Biochemist: The target is an EfeO-type cupredoxin-like domain-containing protein from Nocardioides: MALICLVGAALSACGTDDGSDGGSDGDQGSEEPVVVQITFEDGEVEPNGDRIEVGAGQPIDFEITADEPGAIHIHSDPEEEITYEAGTRTFEIEIARPGVVEVESHNLDQVIVQLEVK

The starting antibody Fv, numbered sequentially along each chain: VH: QVQLKESGPGLVAPSQSLSITCTVSGLSLTDNIFNWVRQPPGKGLEWLGMISLLGGASYNSTLKSRLSISKDNSKSQIFLKMNSLQTIDDARYYCVRWRAVIGEEEYWGQGTLVTVSA VL: QAVVTQESALTTSPGETVTLTCRSSTGAVTTSNYANWVQEKPDHLFTGLIGATSNRFPGVPARFSGSLIGDKAALTITGAQTEDEAIYFCALVFNGQRVFGGGTKLTVL

Modelled complex:
Amino acid sequence: MALICLVGAALSACGTDDGSDGGSDGDQGSEEPVVVQITFEDGEVEPNGDRIEVGAGQPIDFEITADEPGAIHIHSDPEEEITYEAGTRTFEIEIARPGVVEVESHNLDQVIVQLEVK
Amino acid sequence: QVQLKESGPGLVAPSQSLSITCTVSGLSLTDNIFNWVRQPPGKGLEWLGMISLLGGASYNSTLKSRLSISKDNSKSQIFLKMNSLQTIDDARYYCVRWRAVIGEEEYWGQGTLVTVSA
Amino acid sequence: QAVVTQESALTTSPGETVTLTCRSSTGAVTTSNYANWVQEKPDHLFTGLIGATSNRFPGVPARFSGSLIGDKAALTITGAQTEDEAIYFCALVFNGQRVFGGGTKLTVL
């Protein structure tokens, strides 16, 4: 059952992922979500302008850790807004249309990431 | 007809607090980001801080301990408070609608002159 | 602590093209610094010109343009006019902090 990953591992990727640095393999339309960890602390945000590749329709998990409430604007078509509280919470979105989508912090008036949707 | 109008005390004694009000017309405070900027006589510009769409504020890191920015959406007013004024704080203080990421039209108030003297 | 540096003064003539620059002490200026250009005229009259590196605001004459040139942000005035005599400030964003340059006094003779 579960331990047969060696067999028919033509799907060799079953459970053997280890990298998050190359984790945005949008070309394959992977079911695995792209995780974007966002940290707001003392008036600063990380990331602050990083470019990340994602697949059209691929789930994207925004894991937001914040020291105060705020909002993120996602410049997709249609546009989306995420409002968050202090603490850590994950928000899942998808972007169907290829293109470059900016994810903006309303609190800092700054782009957090640029999503290359392919 | 966008108009930003600063109203302040003019003259402030050393070690006292400054309070300035920016009254906004032609723009919604819930849809726009506002900044405070000052210009000492004969000198350049210094950013003091900003207030986000949801009322969170961020500040110039070198002045953060002395500053407080808030707003009242129903009155279309934005407030700047600065504690422990000294003569180095002599300046014309401006309310500015400025949204850096999107690069939308920037609006400046006329500024209000603040002089710190005994 | 980032320092933003501009030419202190430039002189041009009507009809000439002049370029003002905006440099960061932390490295090359990129679009992630959202270069902003504002004009100051007497008496303390500030008019925004360019935001987000190259977005010219409504009502700003087409002779004003913003760009990145080499490691700097730039404001170019193509065909300067006498009314362009003013002080020009740039501002750059560094992780939420807005930092103004010292301003460039442009003289048009």
């Amino acid at each position: 059952m579960a331990l047969i990953c060696l067999v028919g591992a033509a799907l060799s990727a079953c459970g053997t992922d280890d990298g998050s640095d190359g984790g945005s393999d949008g070309d394959q339309g992977s079911e695995e979500p792209v995780v974007v960890q966002i940290t707001f602390e003392d008036g600063e945000v990380e990331p602050n302008g990083d470019r990340i590749e994602v697949g059209a329709g691929q789930p994207i998990d925004f894991e937001i850790t914040a020291d105060e409430p705020g909002a993120i604007h996602i410049h997709s078509d249609p546009e989306e807004e995420i409002t968050y509280e202090a603490g850590t919470r994950t928000f899942e979105i998808e972007i169907a249309r290829p293109g470059v989508v900016e994810v903006e912090s309303h609190n800092l008036d700054q782009v957090i990431v640029q999503l290359e949707v392919k | 007809q966008v108009q930003l109008k600063e109203s302040g005390p003019g003259l402030v004694a050393p070690s006292q607090s400054l309070s300035i009000t920016c009254t906004v017309s032609g723009l919604s405070l819930t849809d726009n980001i506002f900044n405070w900027v000052r210009q000492p006589p004969g000198k350049g510009l210094e950013w003091l801080g900003m207030i986000s769409l949801l009322g969170g504020a961020s500040y110039n890191s070198t002045l953060k301990s002395r500053l407080s920015i808030s707003k009242d959406n129903s009155k279309s007013q934005i407030f700047l408070k600065m504690n422990s004024l000294q003569t180095i704080d002599d300046a014309r203080y401006y309310c500015v609608r400025w949204r850096a990421v999107i690069g939308e039209e920037e609006y400046w108030g006329q500024g209000t002159l603040v002089t710190v003297s005994a | 602590q980032a320092v933003v540096t501009q030419e202190s003064a430039l002189t041009t003539s009507p009809g000439e093209t002049v370029t003002l620059t905006c440099r960061s002490s932390t490295g090359a200026v990129t679009t992630s610094n959202y270069a902003n250009w504002v004009q100051e005229k007497p008496d303390h009259l500030f008019t925004g010109l360019i935001g987000a590196t190259s977005n010219r605001f409504p009502g700003v004459p087409a002779r004003f343009s913003g760009s990145l040139i080499g490691d700097k942000a730039a404001l170019t005035i193509t065909g300067a006019q006498t009314e362009d005599e003013a002080i020009y400030f740039c501002a750059l964003v560094f992780n939420g902090q807005r930092v103004f340059g010292g301003g460039t006094k442009l003289t048009v003779l």

Structural biologist: All structures and outcomes here are computed predictions, not laboratory measurements.

Biochemist: What happens with heavy-chain methionine 50 to isoleucine and glycine 56 to serine, both in CDR-H2?

Structural biologist: Predicted binding is improved, so this becomes the parent sequence. Ile50 only grazes the target's Leu108 and Asp109, where methionine rested, while the new serine hydroxyl hydrogen-bonds to its Glu68. The pose shifts, giving heavy-chain Leu53 a backbone hydrogen bond with the target's Asn107 and costing some light-chain bonds. Neither change can be credited alone.

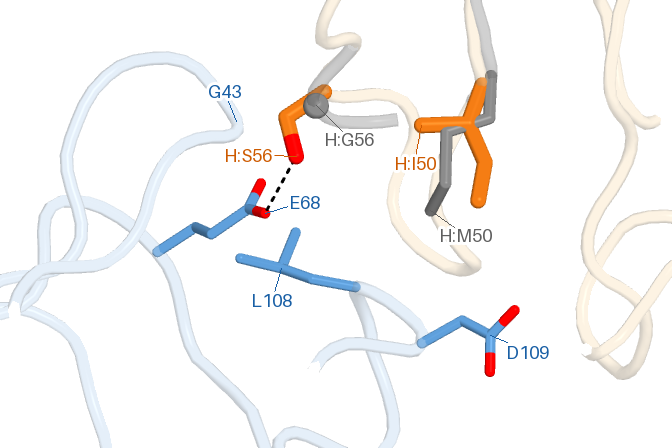
Heavy-chain methionine 50 to isoleucine and glycine 56 to serine near target Glu68, Leu108 and Asp109, with old side chains gray, new ones orange and target residues blue. Only one of the repeated predictions is pictured each time, with dashes for its possible hydrogen bonds; the discussion ignores those that don't recur across predictions.

Biochemist: And heavy-chain valine 101 to isoleucine, in CDR-H3?

Structural biologist: That is predicted to be helpful, and it stays. Both residues lie against the target's Glu104, Asp109, Gln110 and Val111, with a backbone hydrogen bond to Asp109. The extra carbon may fill that space better.

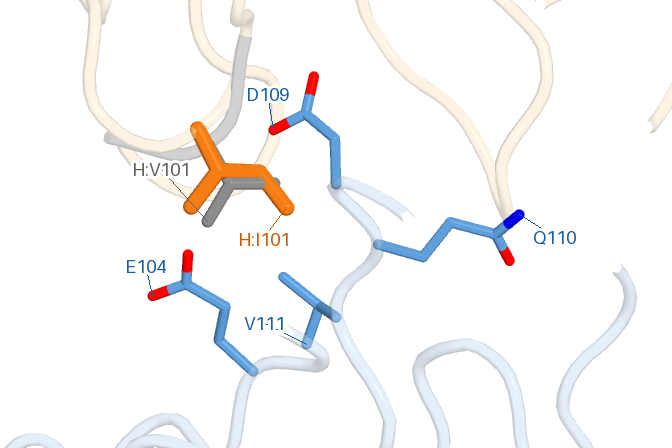
Heavy-chain valine 101 to isoleucine among target Glu104, Asp109, Gln110 and Val111.

Biochemist: What about heavy-chain arginine 99 to glycine with light-chain arginine 98 to lysine?

Structural biologist: Predicted binding is sharply reduced, so both are dropped. In the parent sequence, Arg99 hydrogen-bonds to the target's His106, and Arg98 holds its Asp109 by a salt bridge and a bond to the backbone. The variant has no reliable placement, perhaps because neither replacement offers arginine's multiple hydrogen-bond donors.

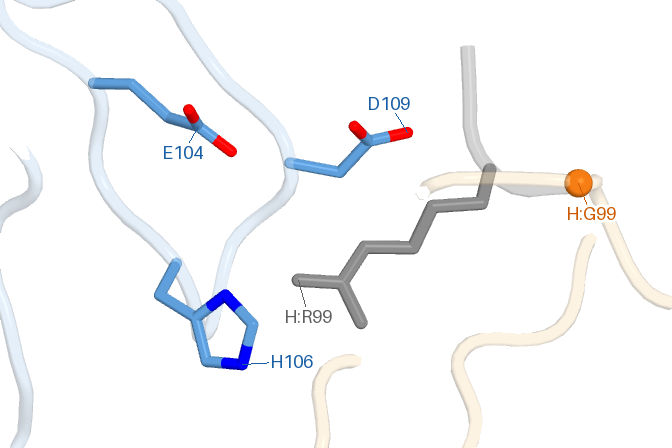
Heavy-chain arginine 99 to glycine, overlaid on the parent pose, with target Glu104, His106 and Asp109.

Biochemist: Heavy-chain leucine 54 to histidine and alanine 100 to valine?

Structural biologist: These are predicted to boost binding, and both carry forward. Leucine leaned on the target's Glu68 and Pro69, whereas histidine hydrogen-bonds to its Asn107 and Pro69 backbone. Val100 keeps alanine's backbone bond to the target's Asp109. A polar ring plausibly suits these loops, though its contribution isn't isolated.

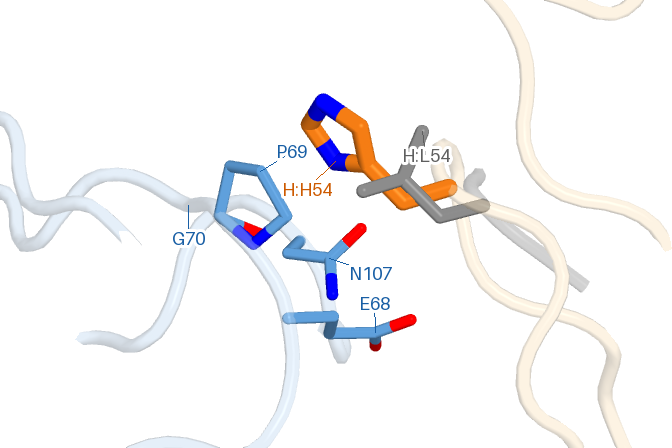
Heavy-chain leucine 54 to histidine beside target Glu68, Pro69 and Asn107.

Biochemist: How does light-chain tyrosine 34 to histidine fare, in CDR-L1?

Structural biologist: Predicted binding is improved, and histidine joins the parent sequence. It preserves the hydrogen bond to the target's Glu102 but gives up contact with its Val111. The smaller ring may meet the carboxylate more comfortably; the contacts alone don't explain the gain.

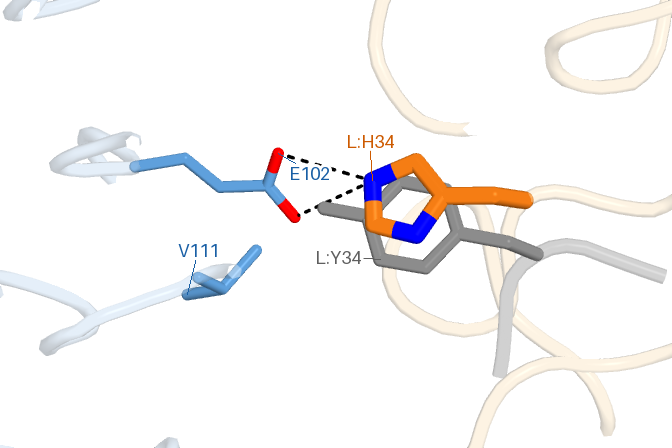
Light-chain tyrosine 34 to histidine with target Glu102 and Val111.

Biochemist: Suppose we take heavy-chain serine 52 to threonine and serine 56 to glycine.

Structural biologist: The pair is predicted to be very harmful and is discarded. Thr52 still touches the target's Asn107 and Leu108, but glycine cannot make serine's hydrogen bond to its Glu68. Heavy-chain Leu53 also loses its bonds to Asn107, so threonine's extra methyl may disturb the loop.

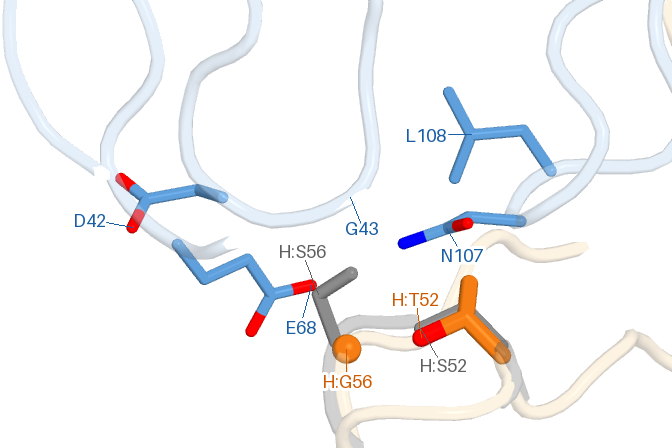
Heavy-chain serine 52 to threonine and serine 56 to glycine near target Glu68, Asn107 and Leu108.

Biochemist: Heavy-chain alanine 57 to arginine, with light-chain serine 32 to leucine?

Structural biologist: They are predicted to diminish binding greatly, and neither is kept. Arginine, like alanine, hardly reaches the target. Leucine replaces a hydrogen bond to the target's Gln114 with simple contact against Val111 and Gln114. Heavy-chain Leu53 again loses its bonds to the target's Asn107, and new polar contacts elsewhere apparently don't compensate.

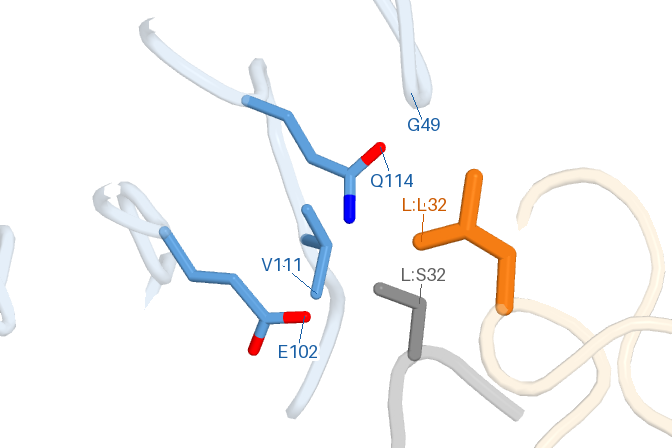
Light-chain serine 32 to leucine near target Val111 and Gln114.

Biochemist: What does heavy-chain serine 58 to threonine do alone?

Structural biologist: Predicted binding is reduced, so serine stays. Threonine gains a hydrogen bond to the target's Gly43 backbone, which serine only brushed. However, heavy-chain His54 loses its contact with the target's Glu68 and its bond to Asn107, possibly a poor trade.

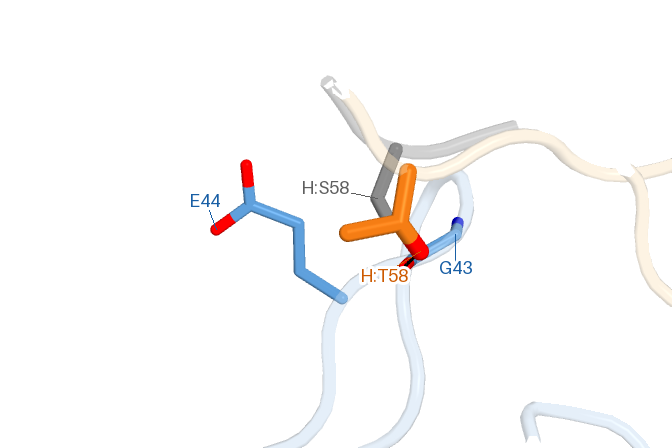
Heavy-chain serine 58 to threonine beside target Gly43 and Glu44.

Biochemist: And heavy-chain serine 52 to proline plus light-chain serine 32 to threonine?

Structural biologist: Predicted binding is heavily reduced, and the parent sequence stands. Proline still meets the target's Asn107 and Leu108, but heavy-chain Leu53 and His54 each lose a bond to Asn107, perhaps because the ring constrains their loop. Despite its hydroxyl, Thr32 touches the target's Gln114 without serine's hydrogen bond.

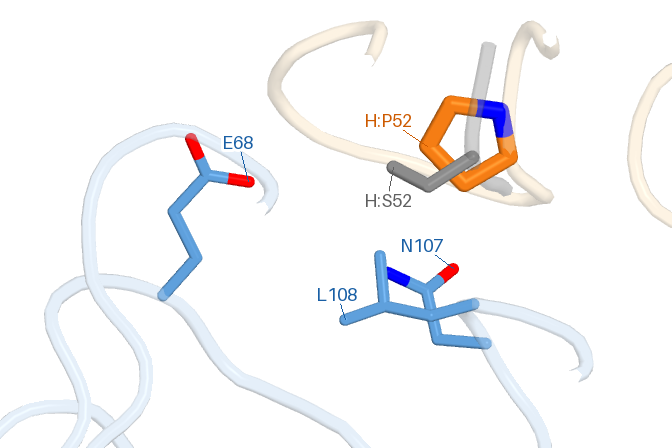
Heavy-chain serine 52 to proline near target Glu68, Asn107 and Leu108.

Biochemist: Heavy-chain isoleucine 50 to phenylalanine and light-chain serine 32 to lysine?

Structural biologist: This design is predicted to be severely harmful and is set aside. Ile50 sat loosely by the target's Leu108 and Asp109, while Ser32 bonded to its Gln114. Either larger residue might crowd the interface, but no dependable pose emerges to show it.

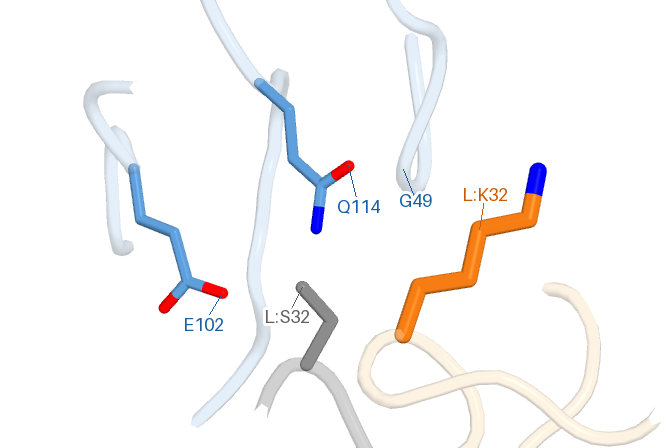
Light-chain serine 32 to lysine with target Gly49, Glu102 and Gln114.

Biochemist: What of heavy-chain glycine 55 to tyrosine and glutamate 106 to glutamine?

Structural biologist: Together they are predicted to boost binding, giving a new parent sequence. Position 55 only skims the target's Glu68 either way, and position 106 makes no lasting contact. Elsewhere, heavy-chain Ile50 settles against the target's Leu108 and Ser58 bonds to its Gly43 backbone, while heavy-chain Ser52 loosens. Removing a negative charge may suit this acidic target, though that is inference.

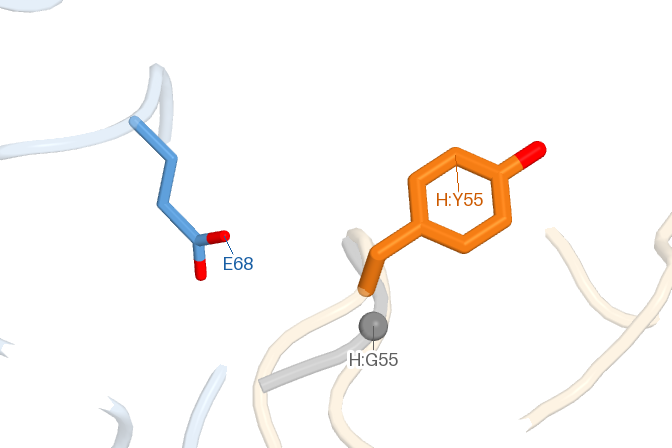
Heavy-chain glycine 55 to tyrosine near target Glu68.

Biochemist: In the light chain, serine 32 to threonine with arginine 98 to tyrosine?

Structural biologist: Predicted binding is greatly reduced, so neither stays. Threonine again lacks the bond to the target's Gln114. Tyrosine hydrogen-bonds to its Asp109 but, being neutral, forfeits arginine's salt bridge. Either loss could matter.

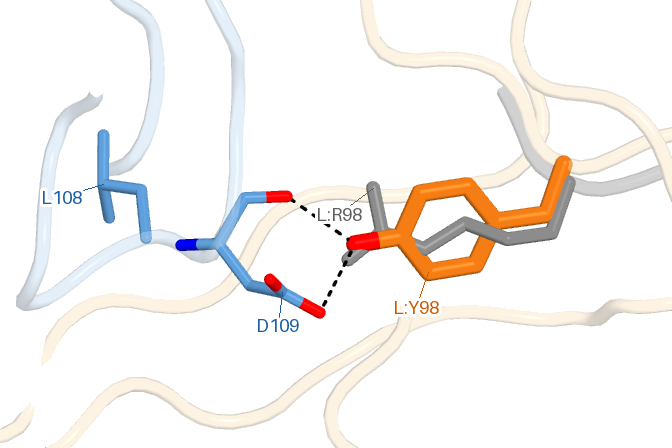
Light-chain arginine 98 to tyrosine beside target Leu108 and Asp109.

Biochemist: Heavy-chain serine 52 to leucine and histidine 54 to glycine?

Structural biologist: They are predicted to diminish binding drastically and are left behind. Ser52 lay lightly near the target's Asn107 and Leu108, and His54 now rested against its Glu68 and Pro69. The variant cannot be placed with confidence; added bulk at 52 or the missing ring could be responsible.

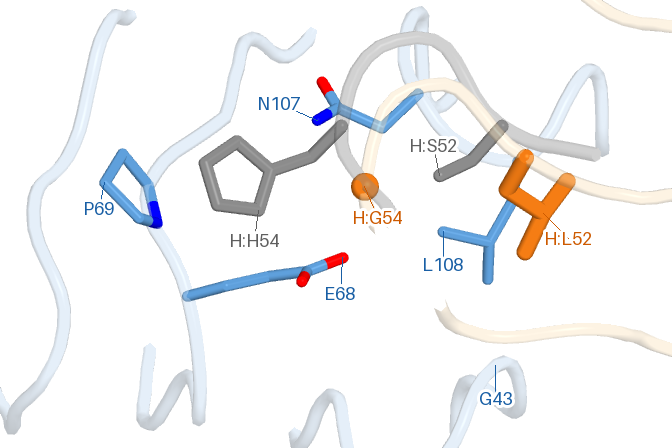
Heavy-chain serine 52 to leucine and histidine 54 to glycine near target Glu68, Pro69, Asn107 and Leu108.

Biochemist: And heavy-chain isoleucine 33 to glutamine, in CDR-H1, with light-chain serine 32 to histidine?

Structural biologist: That is predicted to be very harmful, and the parent sequence remains. The antibody docks differently: position 33 leaves the target's Asp109 for Glu80 and Glu81, and position 32 abandons its Gln114 for a backbone bond to His106. Both original residues may help fix the pose.

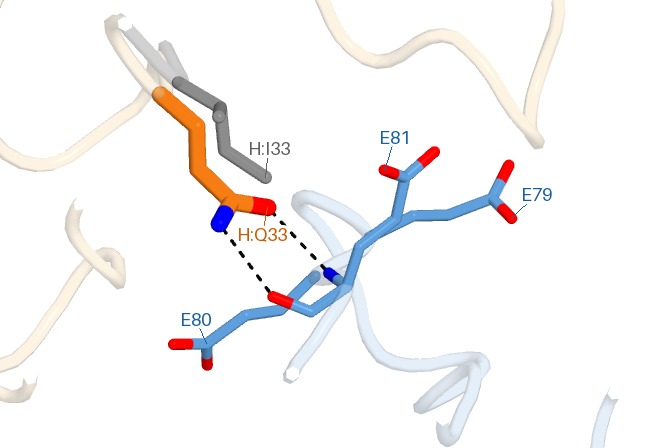
Heavy-chain isoleucine 33 to glutamine, with the old binder overlaid on the new pose, near target Glu79, Glu80 and Glu81.

Biochemist: Which design is best overall?

Structural biologist: The one with heavy-chain Ile50, His54, Tyr55, Ser56, Val100, Ile101 and Gln106, plus light-chain His34. Its predicted binding is greatly improved over the start, with a confidently modelled interface: VH: QVQLKESGPGLVAPSQSLSITCTVSGLSLTDNIFNWVRQPPGKGLEWLGIISLHYSASYNSTLKSRLSISKDNSKSQIFLKMNSLQTIDDARYYCVRWRVIIGEEQYWGQGTLVTVSA VL: QAVVTQESALTTSPGETVTLTCRSSTGAVTTSNHANWVQEKPDHLFTGLIGATSNRFPGVPARFSGSLIGDKAALTITGAQTEDEAIYFCALVFNGQRVFGGGTKLTVL

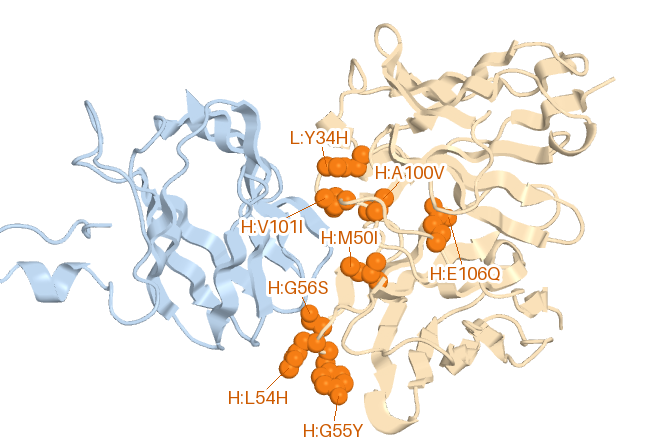
The final complex, with the target pale blue, the binder pale orange and side chains differing from the start as orange spheres.

Biochemist: So what does this target want?

Structural biologist: The predictions favor surrounding its stretch from Glu102 to Val111. Light-chain Arg98 and heavy-chain Arg99 supply positive charge for the target's Asp109 and Glu104. Heavy-chain isoleucines 33, 50 and 101 provide aliphatic contact around its Leu108 to Val111, while heavy-chain Leu53, Val100 and Ile101 bond through their backbones to its Asn107 or Asp109. Around these, heavy-chain His54 and Ser56 meet the target's Glu68, and light-chain His34 and Ser32 hydrogen-bond to its Glu102 and Gln114.

The predictions disfavor threonine at heavy-chain 58, replacing either arginine, and enlarging heavy-chain Ser52 or light-chain Ser32, although only the first was examined without a second change.